The target is the chromo domain-containing protein of Phytophthora parasitica.

Target sequence: MLLGVDGIADFRYNQALSRWELLVNWTGLQPIEASWDPLTGLMAQVPDKVRSYAQTVDNEDFVSAVGQP

Starting binder sequence: SREEVERIYQEVVRIVREARLTESNLPEVKRRIERLLEERLRSKEMARAFLVIASRLLEEEIPPTPETDEIHQMIKALARELIARQ

In silico complex, binder last:
């Protein structure tokens, strides 16, 4: 069972795990309850929201990572 | 209660630190933590409080490695699931 994604607040590259992560606001939760989750999982769960967020981001490497199949 | 949630969180941290995670013991440690959270986070309020604490502190107290990251992800996903079930 998946909790809904309300929106994406931020992005980061996690050096220790060599991956992009998104700061996720969950439906029904407050911003203090947001969490960093792997980009790949969120692309599987809510691809349209991730792609829409990426259109607002000025970072070539992140945008390229979202575009990867 | 908030104090009980903090004790649950501290127990999770203790379990991970004492286990000295490896690929071979990771499934057992994950199952132990999963059982603890399912048993002890009995209300939406408790699961929300736990999620806040874990989201803020867990990376600091248990730095990410491939093994600990699996636990970090499981913990957050389970807490969200428990919130949704309530």
């Amino acid at each position: 069972m998946l909790l809904g994604v309300d929106g994406i607040a931020d992005f980061r590259y996690n050096q220790a795990l060599s991956r992009w992560e998104l700061l996720v606001n969950w439906t029904g939760l407050q911003p203090i309850e947001a969490s960093w989750d792997p980009l790949t999982g969120l692309m599987a769960q809510v691809p349209d929201k991730v792609r829409s967020y990426a259109q607002t981001v000025d970072n070539e490497d992140f945008v390229s990572a979202v575009g990867q199949p | 209660s908030r104090e009980e949630v903090e004790r649950i969180y501290q127990e999770v941290v203790r379990i991970v630190r004492e286990a000295r995670l490896t690929e071979s013991n990771l499934p057992e440690v994950k199952r132990r933590i999963e059982r603890l959270l399912e048993e002890r986070l009995r209300s939406k309020e408790m699961a929300r409080a736990f999620l806040v604490i874990a989201s803020r502190l867990l990376e600091e107290e248990i730095p990410p490695t491939p093994e600990t990251d699996e636990i970090h992800q499981m913990i957050k996903a389970l807490a969200r699931e428990l919130i949704a079930r309530q």

All structures and effects described here are computed, and none rests on a binding measurement.

## Variant 1: E59D and R80K

The first changes affect binder Glu59 in helix 3 and Arg80 in helix 4. Their contacts are unknown, because the starting design, which is the initial reference, cannot be placed reliably on the target. The model suggests that E59D with R80K leaves affinity lower than before. Both changes preserve charge, and the variant also lacks a reliable placement, so contacts cannot explain the loss. Neither change is kept.

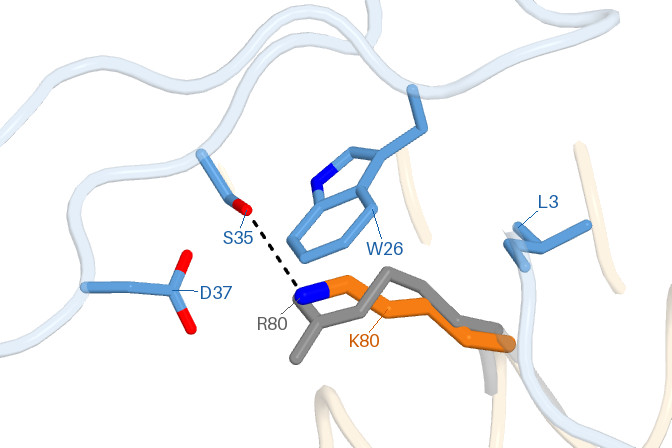
R80K with target Leu3, Trp26, Ser35 and Asp37, showing the old side chain in gray, the new one in orange and target residues in blue. The close-ups each come from a single predicted structure, whose polar contacts are dashed; the text goes by what most predictions agree on, which may be fewer bonds.

## Variant 2: R48H and R80Y

Binder Arg48 in helix 3 and Arg80, neither with assignable contacts, receive aromatic side chains. The predicted effect of R48H with R80Y on binding, judged against the reference, is a reduction. The binding mode remains undefined. Losing positive charge may be unfavorable against this acidic target, but the two changes cannot be separated. The reference stands.

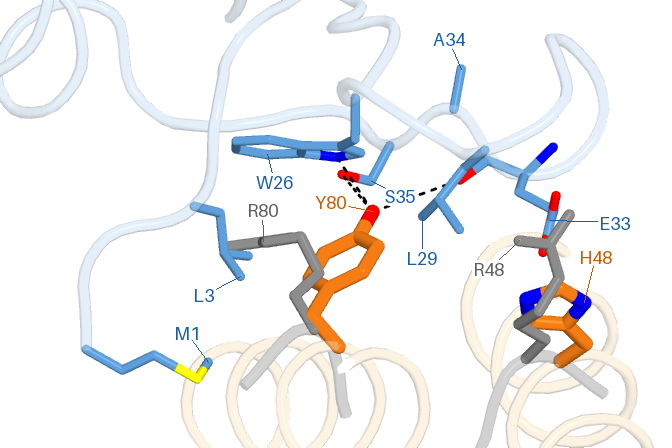
R80Y and R48H with target Leu3, Trp26, Leu29, Glu33 and Ser35.

## Variant 3: S55E

Binder Ser55 in helix 3, whose contacts are likewise undefined, becomes a longer, acidic residue. Against the target, S55E is expected to make for a better binder. A defined complex now emerges, in which Glu55 rests against target Ser35 and hydrogen-bonds to the backbone of target Trp36. Glutamate probably reaches a backbone amide too distant for serine, helping to fix the binder's position. This variant becomes the reference.

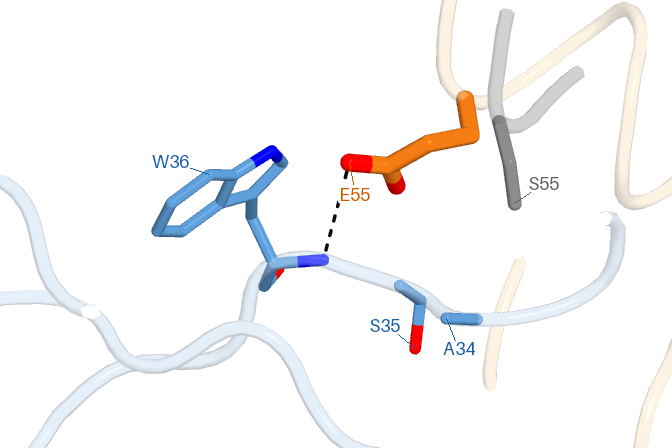
S55E with target Ala34, Ser35 and Trp36.

## Variant 4: E81M

Binder Glu81 in helix 4 only grazes target Met1. In the E81M variant, the binder's modelled hold on the target is weaker. The complex is no longer well defined, which so marginal a contact does not readily explain. The change is dropped.

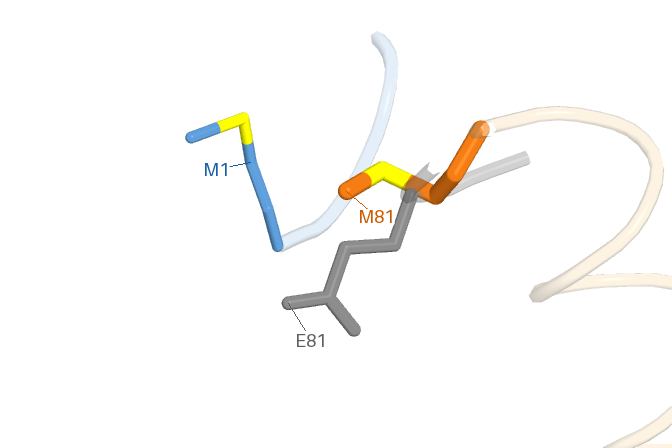
E81M with target Met1.

## Variant 5: L58F

Binder Leu58 in helix 3 has no persistent contact with the target. The model indicates that L58F may render the binder more potent at binding than the reference. Phe58 finds no lasting partner on the target either, so contacts do not account for the gain, although the larger ring might improve the binder's own packing. L58F is carried forward.

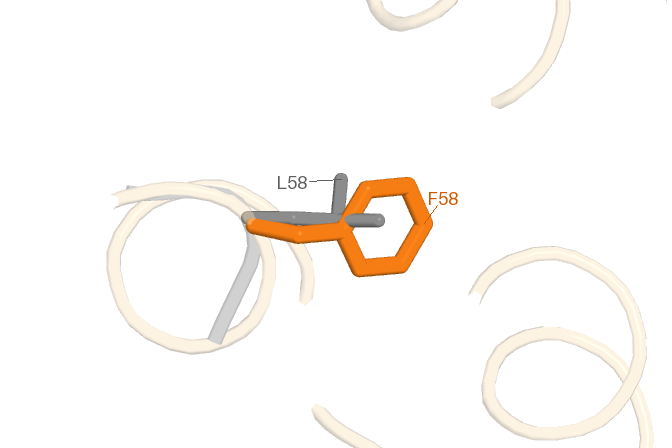
L58F, with no target residue near enough to draw.

## Variant 6: E81K and A84F

In binder helix 4, Glu81 brushes target Met1 and Ala84 lies against target Leu3. The model suggests that E81K with A84F leaves affinity lower than before. Lys81 makes no consistent contact, while Phe84 spreads across target Leu3, Gly28 and Leu29, and binder Arg48 loses its packing against that same Leu29. The ring may displace Arg48, though the charge reversal at position 81 could also contribute. Both changes are discarded.

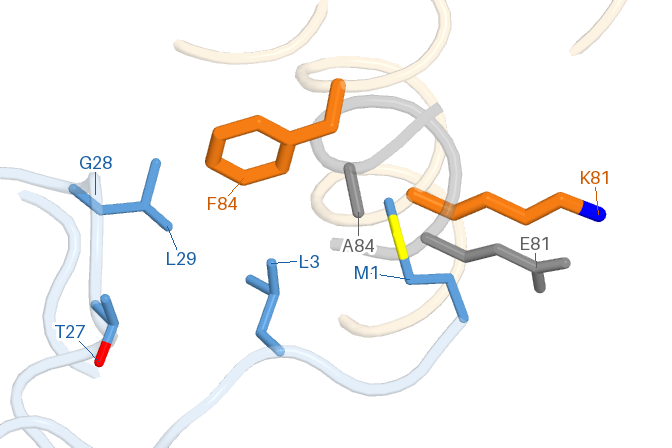
A84F and E81K with target Met1, Leu3, Gly28 and Leu29.

## Variant 7: R48K and L51D

In binder helix 3, Arg48 lies against target Leu29 and Glu33, forming a salt bridge with the latter, and Leu51 lightly contacts both. The computed effect of R48K with L51D on binding is a large reduction. No reliable complex remains. Aspartate would put a negative charge near target Glu33, and lysine may not reproduce the packing of arginine's flat guanidinium group. Either could be responsible, and the reference is unchanged.

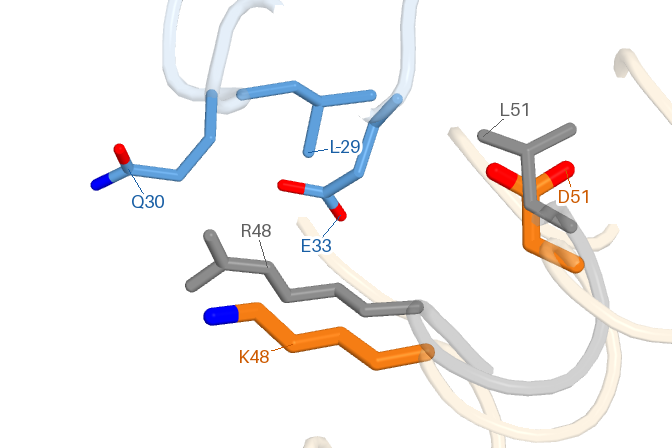
R48K and L51D with target Leu29, Gln30 and Glu33.

## Variant 8: P64M

Binder Pro64, in the loop between helices 3 and 4, sits against target Ala16 and Leu17. P64M is predicted to make for an essentially unchanged binder. Met64 retains the Leu17 contact but not the one with Ala16, suggesting that nonpolar contact with Leu17 may suffice here. The reference keeps proline.

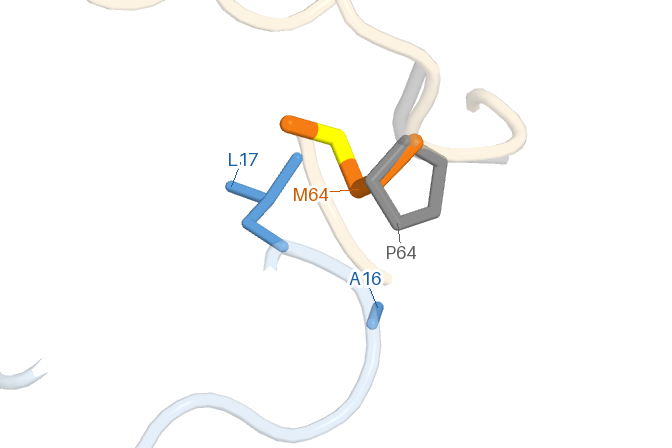
P64M with target Ala16 and Leu17.

## Variant 9: D69W

Binder Asp69 in helix 4 contacts target Leu17 and forms a salt bridge with target Arg19. In the D69W variant, the binder's predicted hold on the target is much weaker. The binder can no longer be placed with confidence. Tryptophan cannot supply the charge that pairs with Arg19, and its bulk probably fits poorly in a space suited to aspartate. Asp69 stays.

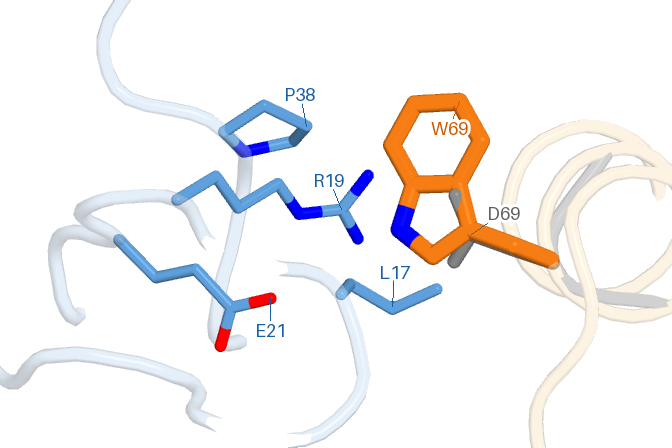
D69W, laid onto the reference pose, with target Leu17, Arg19, Glu21 and Pro38.

## Variant 10: R32E and A77S

Neither binder Arg32 in helix 2 nor Ala77 in helix 4 consistently touches the target. By prediction, R32E with A77S may render the binder more potent at binding than the reference. The new residues also lack stable target contacts. An indirect effect of overall charge or helix packing is possible, but neither change can be credited alone. Both enter the reference.

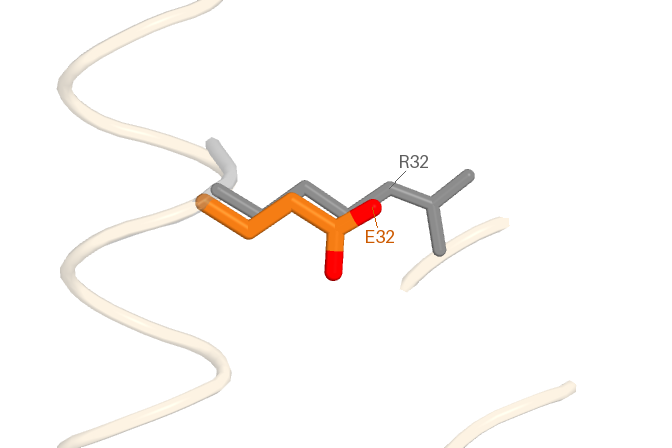
R32E, with no target residue close enough to show.

## Variant 11: L57R and I62F

Binder Leu57 in helix 3 and Ile62 in the following loop have no regular partners on the target. The model suggests that L57R with I62F leaves affinity higher than before. Neither new residue engages the target steadily, but binder Glu59 no longer lies close to target Glu21. Relief of this like-charge repulsion may explain the gain, perhaps through a local rearrangement. The pair is carried forward.

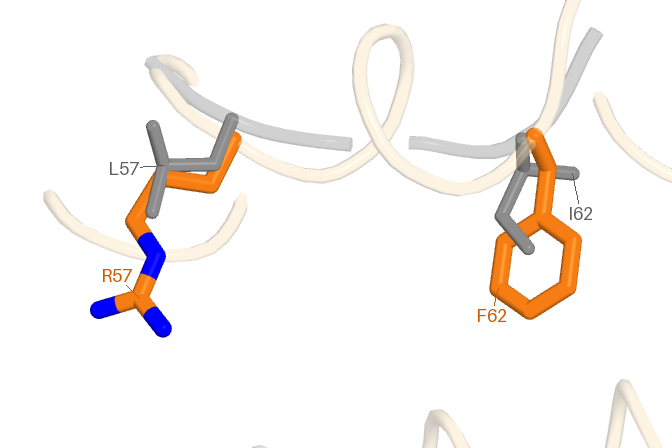
L57R and I62F, with no target residue within drawing range.

## Variant 12: K76L and E81L

In binder helix 4, Lys76 hydrogen-bonds to the backbone of target Trp36, and Glu81 skims target Met1. The predicted effect of K76L with E81L, judged against the reference, is a large reduction in binding. The binding mode becomes uncertain. A leucine side chain cannot donate the hydrogen bond to Trp36, which is a plausible cause, though E81L may share responsibility. Neither change is retained.

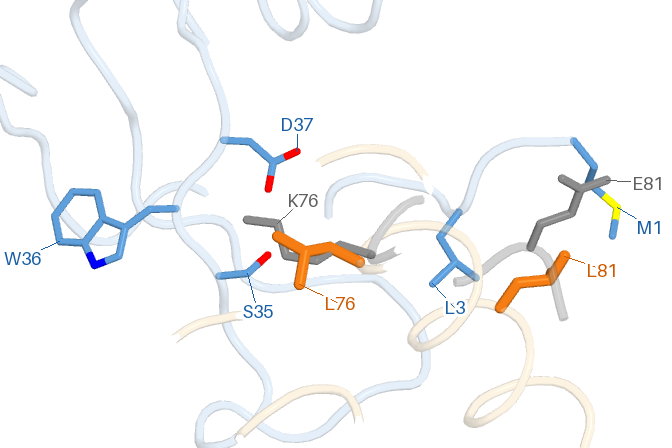
K76L and E81L with target Met1, Leu3, Ser35, Trp36 and Asp37.

## Variant 13: H72K

Binder His72 in helix 4 makes no sustained target contact. Against the target, H72K is computed to make for a better binder. Lys72 gains no such contact itself, but binder Lys76, one helical turn away, acquires a salt bridge with target Asp37. The added positive charge may steer Lys76 toward that carboxylate. H72K joins the reference.

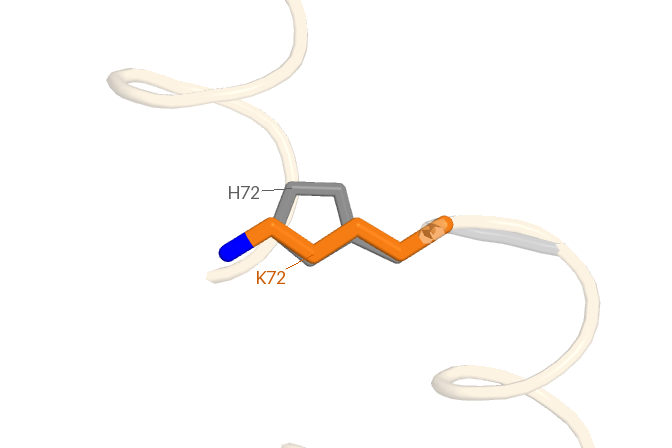
H72K, with no target residue near enough to appear.

## Variant 14: E81M

In the current reference, binder Glu81 still makes only glancing contact with target Met1. In this E81M variant, the binder's modelled hold on the target is about the same. Met81 touches Met1 just as lightly, so a nonpolar side chain appears to add little. The same change is unfavorable in variant 4, and the changes adopted since may make the interface more tolerant. The reference retains Glu81.

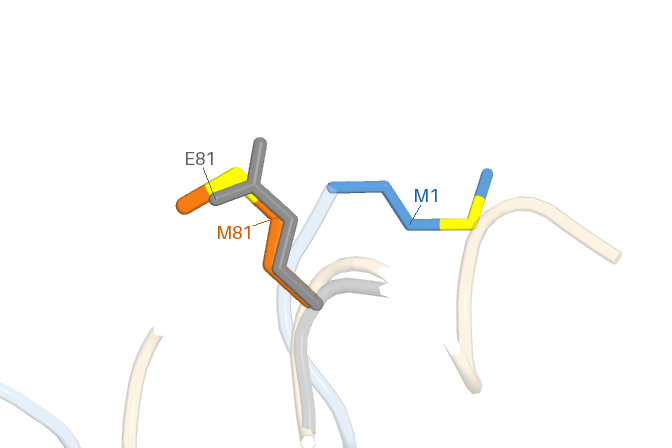
E81M beside target Met1.

## Variant 15: E34R and K44R

Binder Glu34 in helix 2 and Lys44 in helix 3 both lack persistent target contacts. According to the model, E34R with K44R may leave the binder about as potent at binding as the reference. Arg44 adds a hydrogen bond to the backbone of target Gly28, while Arg34 remains unengaged. The new bond may merely replace one with water, or the two changes may offset each other. Neither is adopted.

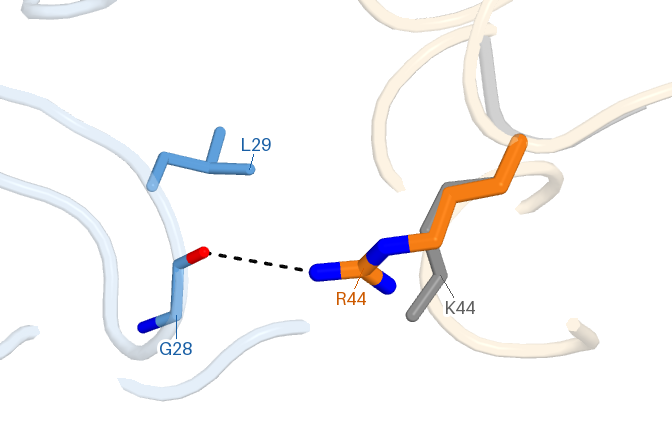
K44R with target Gly28 and Leu29.

## Variant 16: R80T and A84H

In binder helix 4, Arg80 lies against target Leu3 and Trp26, hydrogen-bonds to Ser35 and forms a salt bridge with Asp37. Binder Ala84 contacts target Met1 and Leu3. The model suggests that R80T with A84H leaves affinity far lower than before. No dependable complex is obtained. Threonine is uncharged and probably too short to replace arginine's contacts, while histidine may crowd the site occupied by alanine. Their contributions are unresolved, and both are dropped.

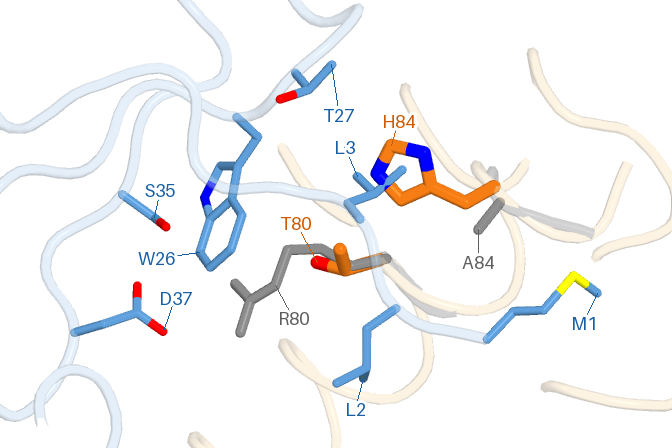
R80T and A84H, laid onto the reference pose, with target Met1, Leu3, Trp26, Ser35 and Asp37.

## Final design and target preferences

The best design is variant 13, which carries R32E, S55E, L57R, L58F, I62F, H72K and A77S. It is predicted to bind far better than the starting design, through a confidently modelled interface.

Final binder sequence: SREEVERIYQEVVRIVREARLTESNLPEVKREIERLLEERLRSKEMARAFLVIAERRFEEEFPPTPETDEIKQMIKSLARELIARQ

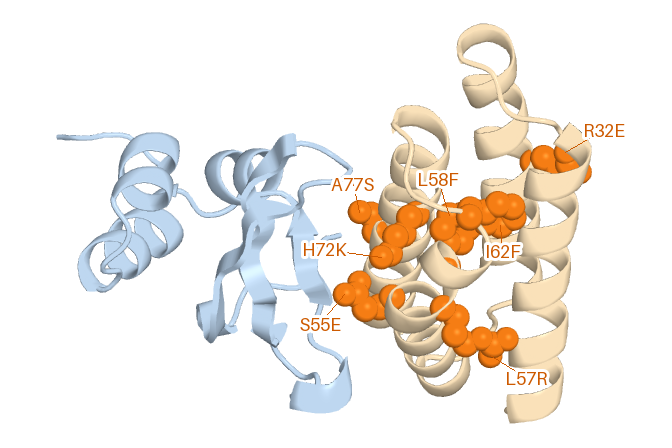
The final complex, with the target in pale blue, the binder in pale orange and side chains that differ from the start as orange spheres.

The predictions favor a binder whose helices 3 and 4 present long polar side chains to the target strand from Ser35 to Pro38. Binder Glu55 and Lys76 hydrogen-bond to the backbone of target Trp36, Lys76 and Arg80 pair with target Asp37, and Gln73 rests on target Pro38. Arg80 also reaches target Leu3, Trp26 and Ser35. Complementary charges flank this center, with binder Arg48 opposite target Glu33 and binder Asp69 opposite target Arg19, while binder Arg56 bonds to the backbone of target Ile32.

Nonpolar binder residues complete the modelled interface: Val52 against target Glu33, proline or methionine at position 64 against target Leu17, Ile83 against target Leu3 and Leu29, and the small Ala84 against target Met1 and Leu3.

The predictions disfavor tryptophan in place of binder Asp69. On the weaker evidence of paired changes, they also disfavor replacing Arg48, Lys76 or Arg80, placing an acid at position 51, enlarging position 84, and leaving Glu59 near target Glu21. A nonpolar residue at position 81 brings no predicted benefit. Finally, every retained change except S55E lacks a stable target contact, so the predictions favor preserving the polar anchors while adjusting the binder's packing and charge around them.